# Swapping side chains on a nanobody against a phage connector protein

The target is a phage gp6-like head-tail connector protein, from a family that helps join a phage's head to its tail.

Target sequence: MVVTLKEAKQYLRVDSSDEDESIVQFMCTAECLILDVSRRSAEELEAYEDIVRTAELYAIAYLYEHREEANHRAMTETLKYLLFSVRKEAF

Starting binder, a 122-residue nanobody: ELQLVESGGGLVQAGGSLTVSCAASGRTFGILSLAWSRQAPGKERELVAGINSRGDTYYADTVKGRFTISRDNAKNTLYLQMNSLKPEDTAMYYCAAGVSWLPHYEELYDYWGQGTQVTVSG

Backbone model:
């Protein structure tokens, strides 16, 4: 994760700490999805910081706005698009 | 709100051992990356050890082989076991927490404690 909690809160325009635990959970979910979609390790993603930051902030904001939904297919499809140039080819 | 409180600092003789602890509040401890940083008088803060939520560890070269970082998620507690202590290890030791998978960068930690003093004589 290249995004900090402070950066995520700035992006979401959240000023209080009341939702910090929920936002941290969304950040961890976003990390898991980005690792899965990119098929790269966290260390490999260091080389793609700008793209990874965009994908992390998108996923965090999506989860924050859609936290009651059971299915996040639209988010996953957008992540595939955002991470297309970084994705490691499967054998 | 996550809060971090260090304890276990004190005076120890050179060559001795000491364990410092960091107690955390809140439900997110187990998913956070954690670190110990230190600041000696007149020096800049130095990140000495880190541990992520997957258990991967980082150590600064100045402490590698002598210090061991560990976490107990059931007790919401971070530990630093310091062995073979030297006078240059004298510093205020701070606990830190964040979400980053890059635990060796201080700017990525969002939460910091007040510190516990470790003094190594001799």
């Amino acid at each position: 994760m290249v995004v900090t909690l402070k950066e995520a809160k700035q992006y979401l325009r959240v000023d209080s700490s009341d939702e910090d635990e929920s936002i941290v959970q969304f950040m961890c979910t976003a990390e898991c999805l980005i690792l899965d979609v990119s098929r790269r390790s966290a260390e490999e993603l260091e080389a793609y910081e700008d793209i990874v930051r965009t994908a992390e902030l998108y996923a965090i904001a999506y989860l924050y706005e859609h936290r009651e939904e059971a299915n996040h297919r639209a988010m996953t499809e957008t992540l595939k698009y955002l991470l297309f140039s970084v994705r490691k080819e499967a054998f | 709100e996550l809060q971090l409180v260090e304890s276990g600092g004190g005076l120890v003789q050179a060559g001795g051992s000491l364990t410092v602890s960091c107690a955390a509040s809140g439900r997110t401890f187990g998913i956070l990356s954690l670190a110990w940083s230190r600041q000696a008088p007149g020096k800049e803060r130095e990140l000495v050890a880190g541990i992520n939520s997957r258990g991967d560890t980082y150590y600064a070269d100045t402490v590698k082989g002598r210090f061991t970082i560990s976490r107990d998620n059931a007790k919401n507690t971070l530990y630093l076991q310091m062995n073979s202590l030297k006078p240059e290890d004298t510093a205020m030791y701070y606990c830190a927490a964040g979400v980053s998978w890059l635990p060796h960068y201080e700017e990525l930690y969002d939460y910091w404690g007040q510190g516990t003093q470790v003094t190594v004589s001799g």

The site takes in the target's N-terminus and helical stretches between Asp20 and Glu49. Numbering runs sequentially along each chain, with no antibody scheme, and CDR1, CDR2 and CDR3 are the nanobody's binding loops.

Each design is built from the best so far, the baseline, and compared with it. All structures and outcomes here are computed predictions, untested by experiment.

## Design 1: threonine in place of Ser100

How would the binder fare with threonine in place of Ser100?

Result: Likely on par with the start, which remains the baseline.

This CDR3 swap keeps a hydroxyl and adds a methyl group. Neither version can be placed reliably on the target, so there are no contacts to compare.

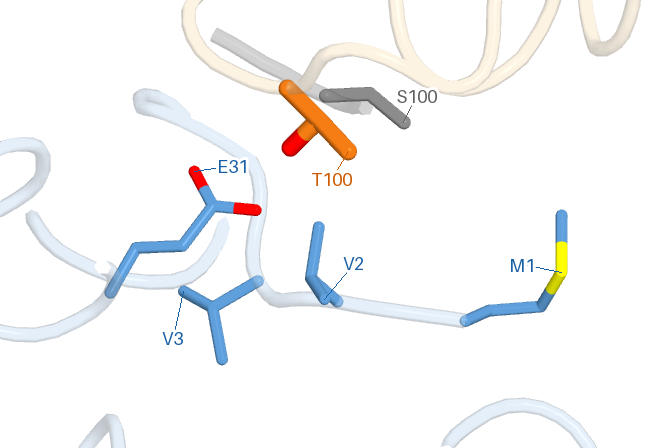
Threonine (new, orange) in place of Ser100 (old, gray), with target Met1, Val2, Val3 and Glu31 (blue). Only one of the repeated predictions is pictured each time, with dashes for its possible hydrogen bonds; the text counts only contacts that most of the models share.

## Design 2: lysine in place of Asp56

Is lysine in place of Asp56 harmful or helpful to the complex?

Result: Predicted to be helpful, and Lys56 joins the baseline.

This CDR2 position turns from negative to positive, which may suit an acidic site. The lysine holds no consistent target contact here, however, so direct contacts don't explain the gain.

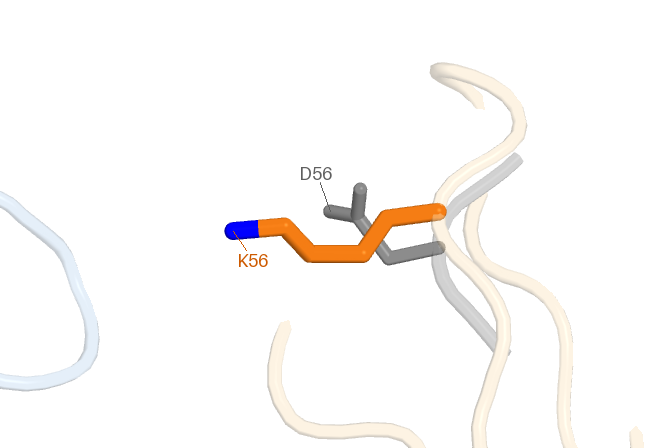
Lysine in place of Asp56, with no target residue near enough to draw.

## Design 3: phenylalanine in place of Gly26

Is phenylalanine in place of Gly26 a favourable change?

Result: Neutral in the prediction, so Gly26 stays.

In CDR1, glycine only grazes target Glu21, whereas the ring rests against Glu21 and Val24. Binder Thr28 loses its contact with that same pair, so gain and loss may cancel.

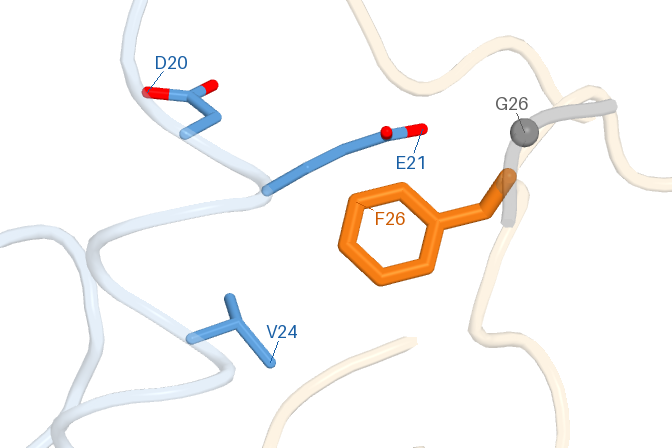
Phenylalanine in place of Gly26, with target Asp20, Glu21 and Val24.

## Design 4: histidine in place of Gly26

Should histidine in place of Gly26 count as a gain of binding?

Result: No, it is predicted to lose binding.

Glycine's light touch on target Glu21 gives way to a binder with no dependable placement. Since phenylalanine is tolerated here, bulk alone seems an unlikely cause.

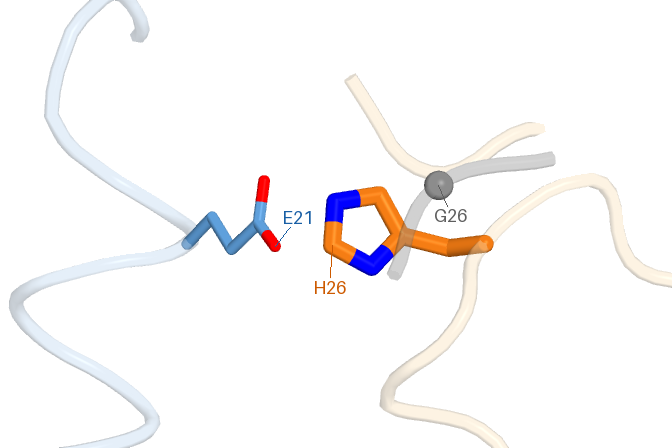
Histidine in place of Gly26, with target Glu21.

## Design 5: arginine in place of Tyr105

How does predicted affinity change with arginine in place of Tyr105?

Result: Predicted affinity rises, and Arg105 is carried forward.

The CDR3 tyrosine lies against target Glu46 and hydrogen-bonds to it. Arginine forms salt bridges with both Glu46 and Glu49, probably a better match for these neighbouring negative charges. Binder Ser100 also gains a hydrogen bond to the target's Met1 backbone, and binder Leu102 now reaches target Glu43.

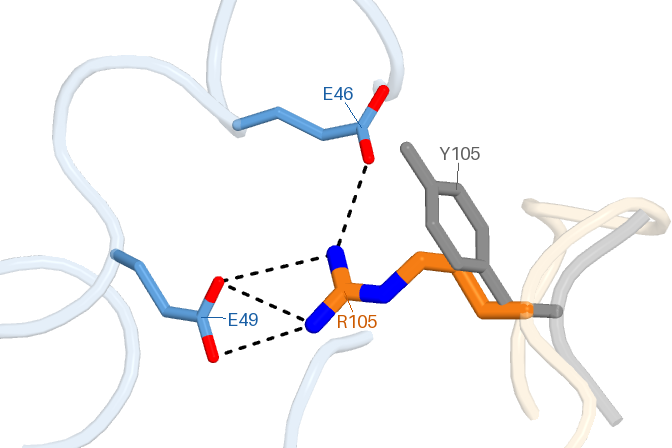
Arginine in place of Tyr105, with target Glu46 and Glu49.

## Design 6: valine in place of Leu108

Does valine in place of Leu108 do anything to binding?

Result: Yes, it greatly weakens predicted binding.

The CDR3 leucine nestles against target Val2, while the shorter valine merely brushes target Thr4, suggesting that reach matters. Binder Trp101 trades its packing against target Glu31 and Leu35 for a hydrogen bond to Glu43, with which binder Leu102 loses contact.

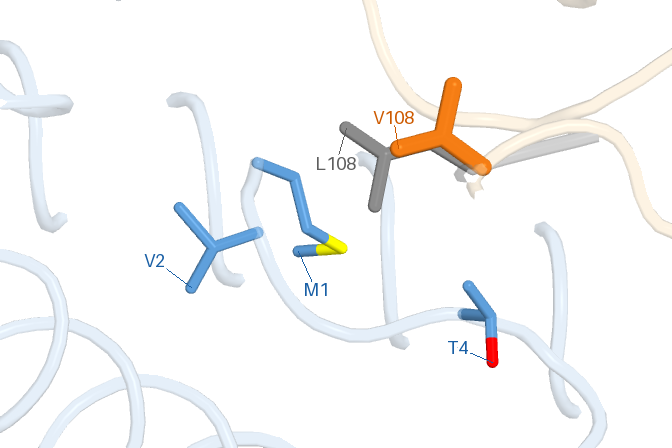
Valine in place of Leu108, with target Met1, Val2 and Thr4.

## Design 7: asparagine in place of Asp110

Were the binder to carry asparagine in place of Asp110, how would it fare?

Result: Likely worse than the baseline.

This CDR3 aspartate sits against target Thr4 and Leu5 and hydrogen-bonds to the backbone of Leu5 and Lys6. Asparagine keeps only the Leu5 contacts, and binder Trp101 slips off target Glu31. A target helix begins at Leu5, and its exposed backbone NH groups probably prefer a negative carboxylate to a neutral amide.

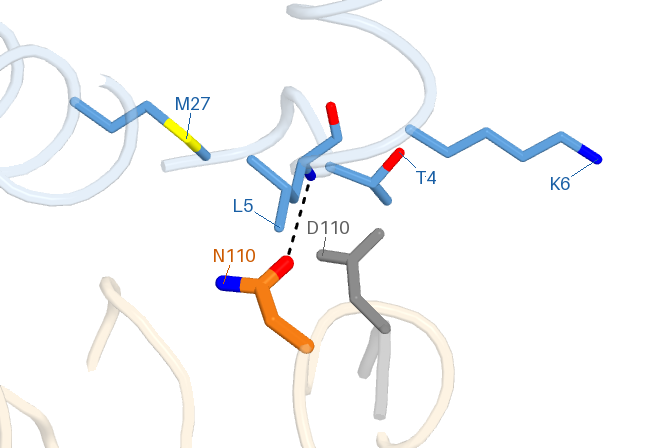
Asparagine in place of Asp110, with target Thr4, Leu5, Lys6 and Met27.

## Design 8: glycine in place of Lys56

Does glycine in place of Lys56 harm or help the complex?

Result: Neither; the prediction is roughly neutral, and Lys56 stays.

In the current baseline, the lysine leans on target Glu43 and forms a salt bridge with it. Glycine gives that up, and binder Trp101 loses its packing against target Glu31. The contacts don't explain the tie, but a positive charge here appears optional. Design 2 may have gained mainly by removing aspartate.

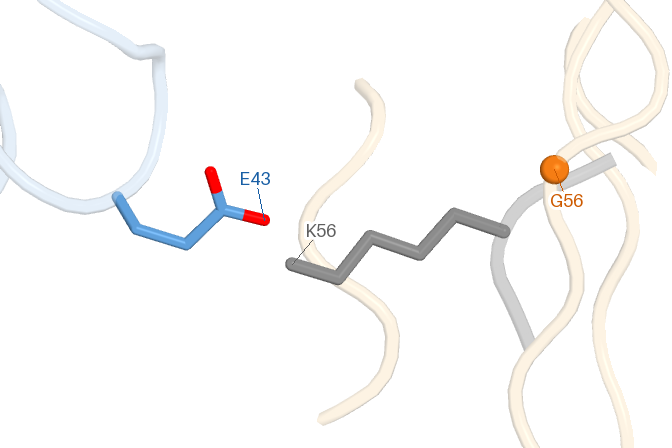
Glycine in place of Lys56, with target Glu43.

## Design 9: asparagine in place of Arg27

Would asparagine in place of Arg27 be favourable for binding?

Result: It is predicted to be neutral, so Arg27 remains.

This CDR1 swap loses a salt bridge to target Glu21 but still packs against that residue and hydrogen-bonds to it through the binder's backbone. The bridge apparently contributes little.

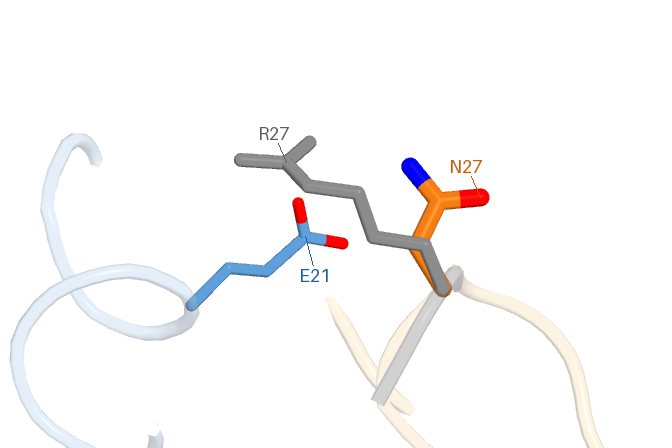
Asparagine in place of Arg27, with target Glu21.

## Design 10: aspartate in place of Leu102, serine in place of Asp110

Do aspartate in place of Leu102 and serine in place of Asp110 make a gain-of-binding variant?

Result: No, the predicted loss is large.

In the baseline's CDR3, Leu102 lies against target Ala42, Glu43 and Glu46, while Asp110 holds the helix start. The variant has no reliable placement. Charge repulsion at 102 and lost hydrogen bonds at 110 are both plausible, but this design cannot separate them.

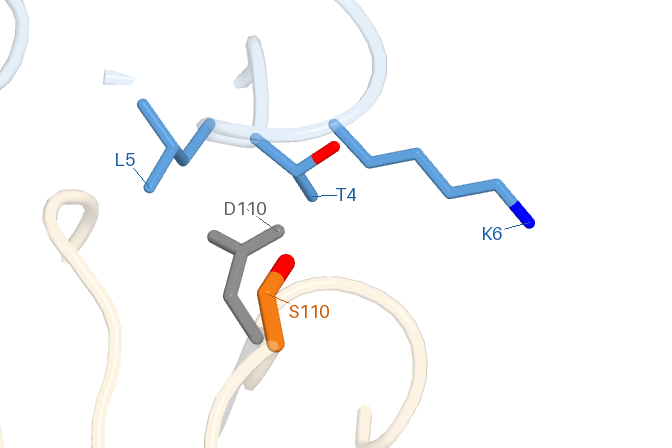
Serine in place of Asp110, overlaid on the baseline's pose, with target Thr4, Leu5 and Lys6.

## Design 11: glycine in place of Ser100, histidine in place of Arg105

What happens to predicted affinity with glycine in place of Ser100 and histidine in place of Arg105?

Result: Predicted affinity falls.

Serine packs against target Met1 and hydrogen-bonds to its backbone, whereas glycine only skims Met1 and Glu31. Histidine exchanges the salt bridges to target Glu46 and Glu49 for a hydrogen bond to Glu46. Either loss could contribute.

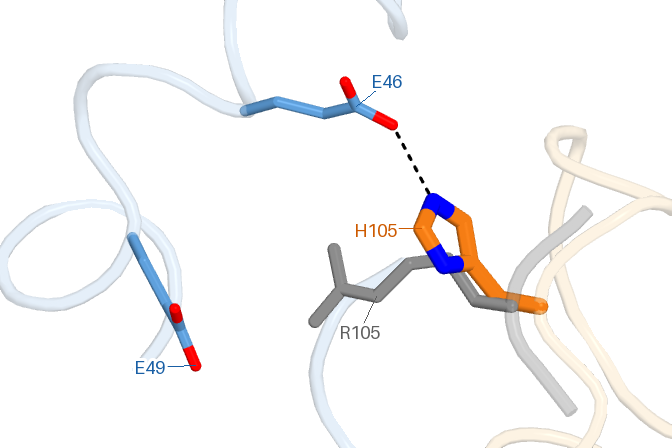
Histidine in place of Arg105, with target Glu46 and Glu49.

## Design 12: isoleucine in place of Thr28, leucine in place of Trp101

Do isoleucine in place of Thr28 and leucine in place of Trp101 affect binding at all?

Result: Yes, they greatly strengthen predicted binding, and both enter the baseline.

In CDR1, isoleucine covers target Glu21 and Val24 as threonine does, but is more hydrophobic. In CDR3, tryptophan spans target Glu31, Cys32 and Leu35; leucine keeps only Glu31 and adds a hydrogen bond to it from its own backbone.

Binder Val99 gains contact with target Cys28, while binder Arg27 eases off target Glu21. A smaller residue at 101 may let CDR3 seat better, but neither swap can be credited alone.

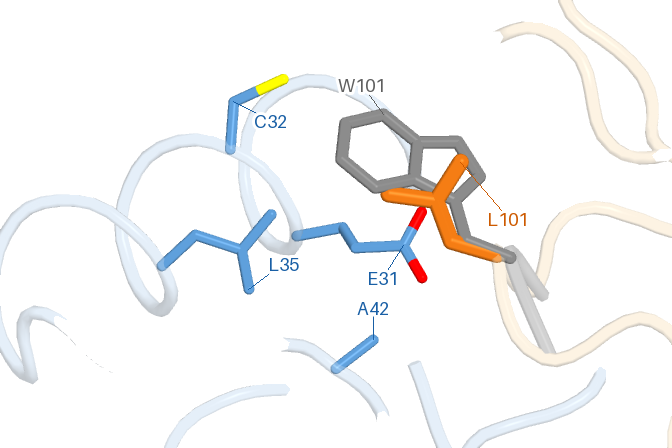
Leucine in place of Trp101, with target Glu31, Cys32, Leu35 and Ala42.

## Design 13: arginine in place of Val99, valine in place of Leu102

How would the binder fare with arginine in place of Val99 and valine in place of Leu102?

Result: Likely far worse than the baseline.

In CDR3, arginine keeps Val99's contacts with target Val24, Met27 and Cys28 and adds a salt bridge to Glu31. Valine at 102 retains target Ala42 and Glu46 but misses Glu43.

Binder Ser100 stops packing against target Met1, and binder Leu101 and His104 lose their hydrogen bonds to target Glu31 and Glu46, respectively. The new bridge seemingly cannot repay this wider disturbance.

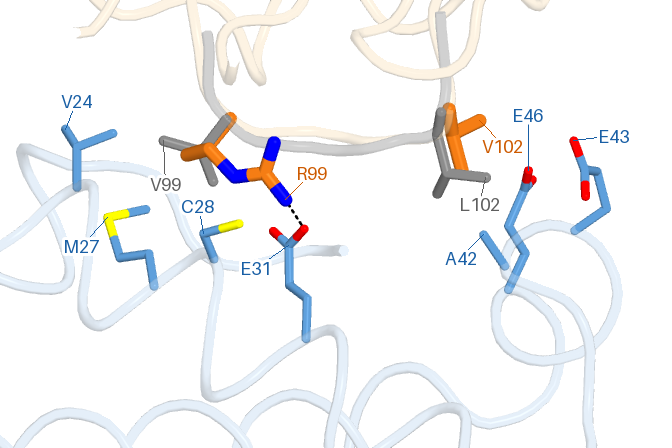
Arginine in place of Val99 and valine in place of Leu102, with target Val24, Met27, Cys28, Glu31, Ala42, Glu43 and Glu46.

## Design 14: glycine in place of Ser100, aspartate in place of His104

Are glycine in place of Ser100 and aspartate in place of His104 harmful or helpful together?

Result: Predicted to be harmful.

Glycine again gives up serine's hold on target Met1. Further along CDR3, aspartate loses histidine's hydrogen bond to target Glu46 and finds no lasting partner, perhaps because like charges repel. Binder Val99 also loses target Cys28. Each swap's share is unclear.

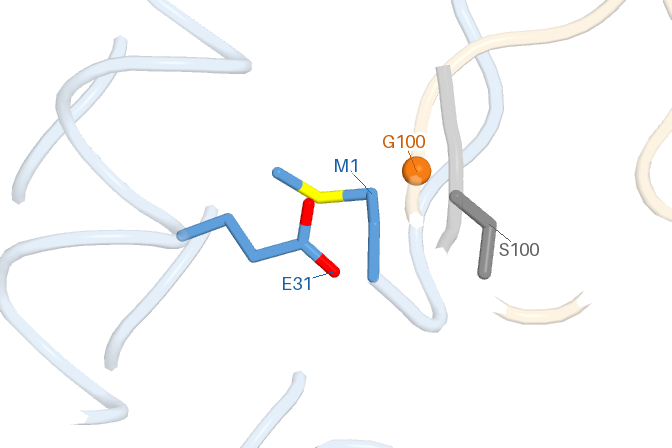
Glycine in place of Ser100, with target Met1 and Glu31.

## Design 15: serine in place of Asp110

Is serine in place of Asp110 favourable on its own?

Result: No, it is predicted to be strongly unfavourable.

Serine only grazes target Thr4 and Leu5, and the hydrogen bonds to the Leu5 and Lys6 backbone disappear. Short and uncharged, it seems even less able than asparagine to cap the helix.

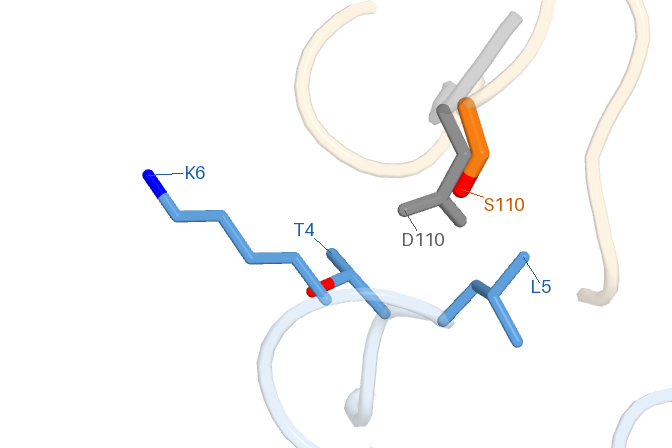
Serine in place of Asp110, with target Thr4, Leu5 and Lys6.

## Design 16: glutamine in place of Arg27, leucine in place of Val99

Should glutamine in place of Arg27 with leucine in place of Val99 count as a gain?

Result: No, predicted binding drops sharply.

Position 27 hardly meets target Glu21 either way. Leucine keeps target Val24 and Met27 but loses Cys28. Binder Ile28 and Ser100 stop packing against target Glu21 and Met1, respectively, and binder Leu101 loses its hydrogen bond to target Glu31. Crowding at 99 would fit both this and design 13, though neither isolates it.

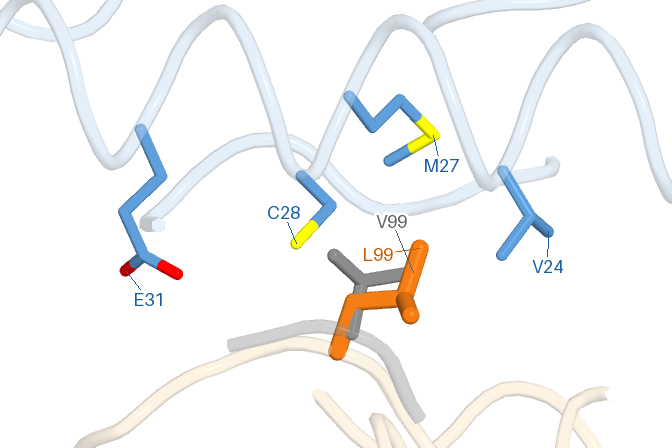
Leucine in place of Val99, with target Val24, Met27, Cys28 and Glu31.

## Design 17: proline in place of Leu101, glycine in place of Asp110

How does predicted affinity respond to proline in place of Leu101 and glycine in place of Asp110?

Result: Predicted affinity falls steeply.

Proline still rests against target Glu31 but has no backbone NH to donate leucine's hydrogen bond. Glycine lets go of target Thr4, Leu5 and Lys6, and binder Lys56 no longer packs against target Glu43. Both swaps may contribute.

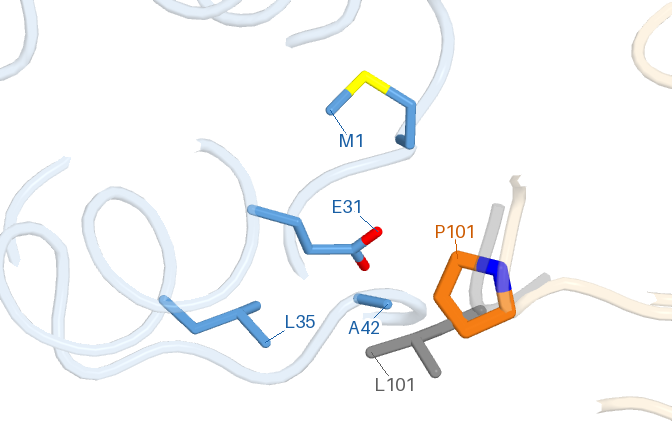
Proline in place of Leu101, with target Met1, Glu31, Leu35 and Ala42.

## Design 18: glycine in place of Leu101

Does glycine in place of Leu101 make any difference to binding?

Result: Yes, it weakens predicted binding.

Leucine's packing and hydrogen bond with target Glu31 give way to faint contacts with Met1, Glu31 and Glu43. Binder Val99 loses target Cys28, although binder Tyr111 gains a hydrogen bond to target Asp20. Glycine may leave the loop too flexible to sit snugly.

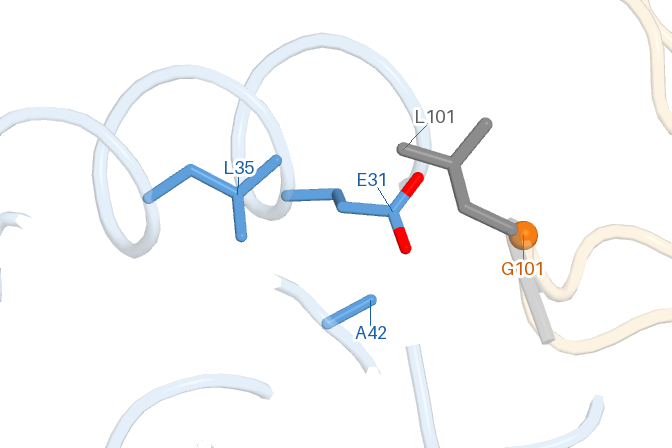
Glycine in place of Leu101, with target Glu31, Leu35 and Ala42.

## Design 19: histidine in place of Arg105

Were histidine in place of Arg105 the only swap, how would the binder fare?

Result: Likely worse than the baseline.

The salt bridges to target Glu46 and Glu49 again become a hydrogen bond to Glu46. Like tyrosine, the mostly uncharged histidine engages only that glutamate, suggesting that the pair wants arginine's charge and reach.

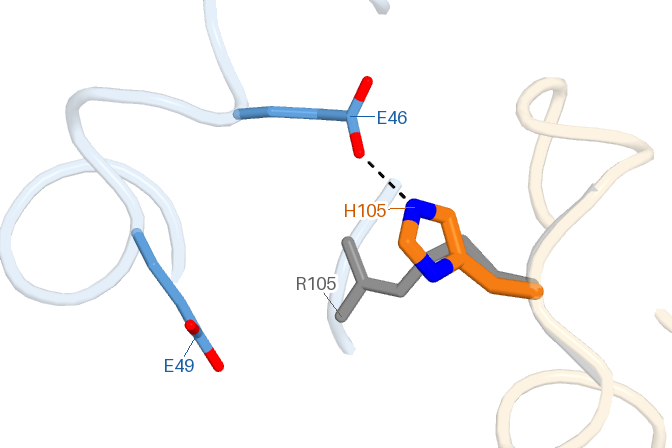
Histidine in place of Arg105, with target Glu46 and Glu49.

## What this target wants from a binder

The best overall is design 12, which differs from the start at Ile28, Lys56, Leu101 and Arg105. It ranks far above the start, and its interface is predicted with confidence.

Its sequence: ELQLVESGGGLVQAGGSLTVSCAASGRIFGILSLAWSRQAPGKERELVAGINSRGKTYYADTVKGRFTISRDNAKNTLYLQMNSLKPEDTAMYYCAAGVSLLPHREELYDYWGQGTQVTVSG

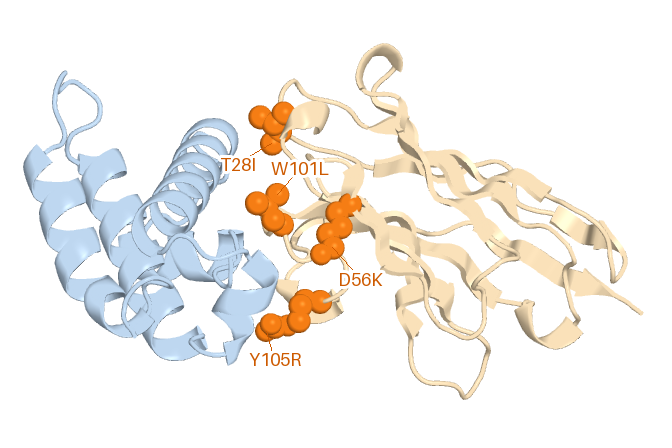
The whole complex, with the target pale blue, the binder pale orange and side chains that differ from the start as orange spheres.

The predictions favor an interface carried mostly by CDR3. Near the target's N-terminus, they favor binder Asp110 to cap the helix and Leu108 to reach target Val2. Binder Ser100 and Tyr111 add contacts with target Met1 and Leu5, respectively.

Along the target helix from Glu21 to Glu31, the best model uses moderately sized hydrophobic residues: binder Ile28, Ile31, Val99 and Leu101, the last also offering its backbone NH. At the acidic patch from target Glu43 to Glu49, the predictions favor a long, positive side chain at binder position 105, supported by Leu102's packing and His104's hydrogen bond. Positive charge at binder positions 27 and 56 looks dispensable.

The predictions argue against neutral replacements for binder Asp110, a shorter side chain at 108, glycine at 101, histidine at 26 and aspartate at 56. Less certainly, because those swaps come in pairs, they also disfavor extra bulk at 99, glycine at 100 and acidic residues at 102 or 104.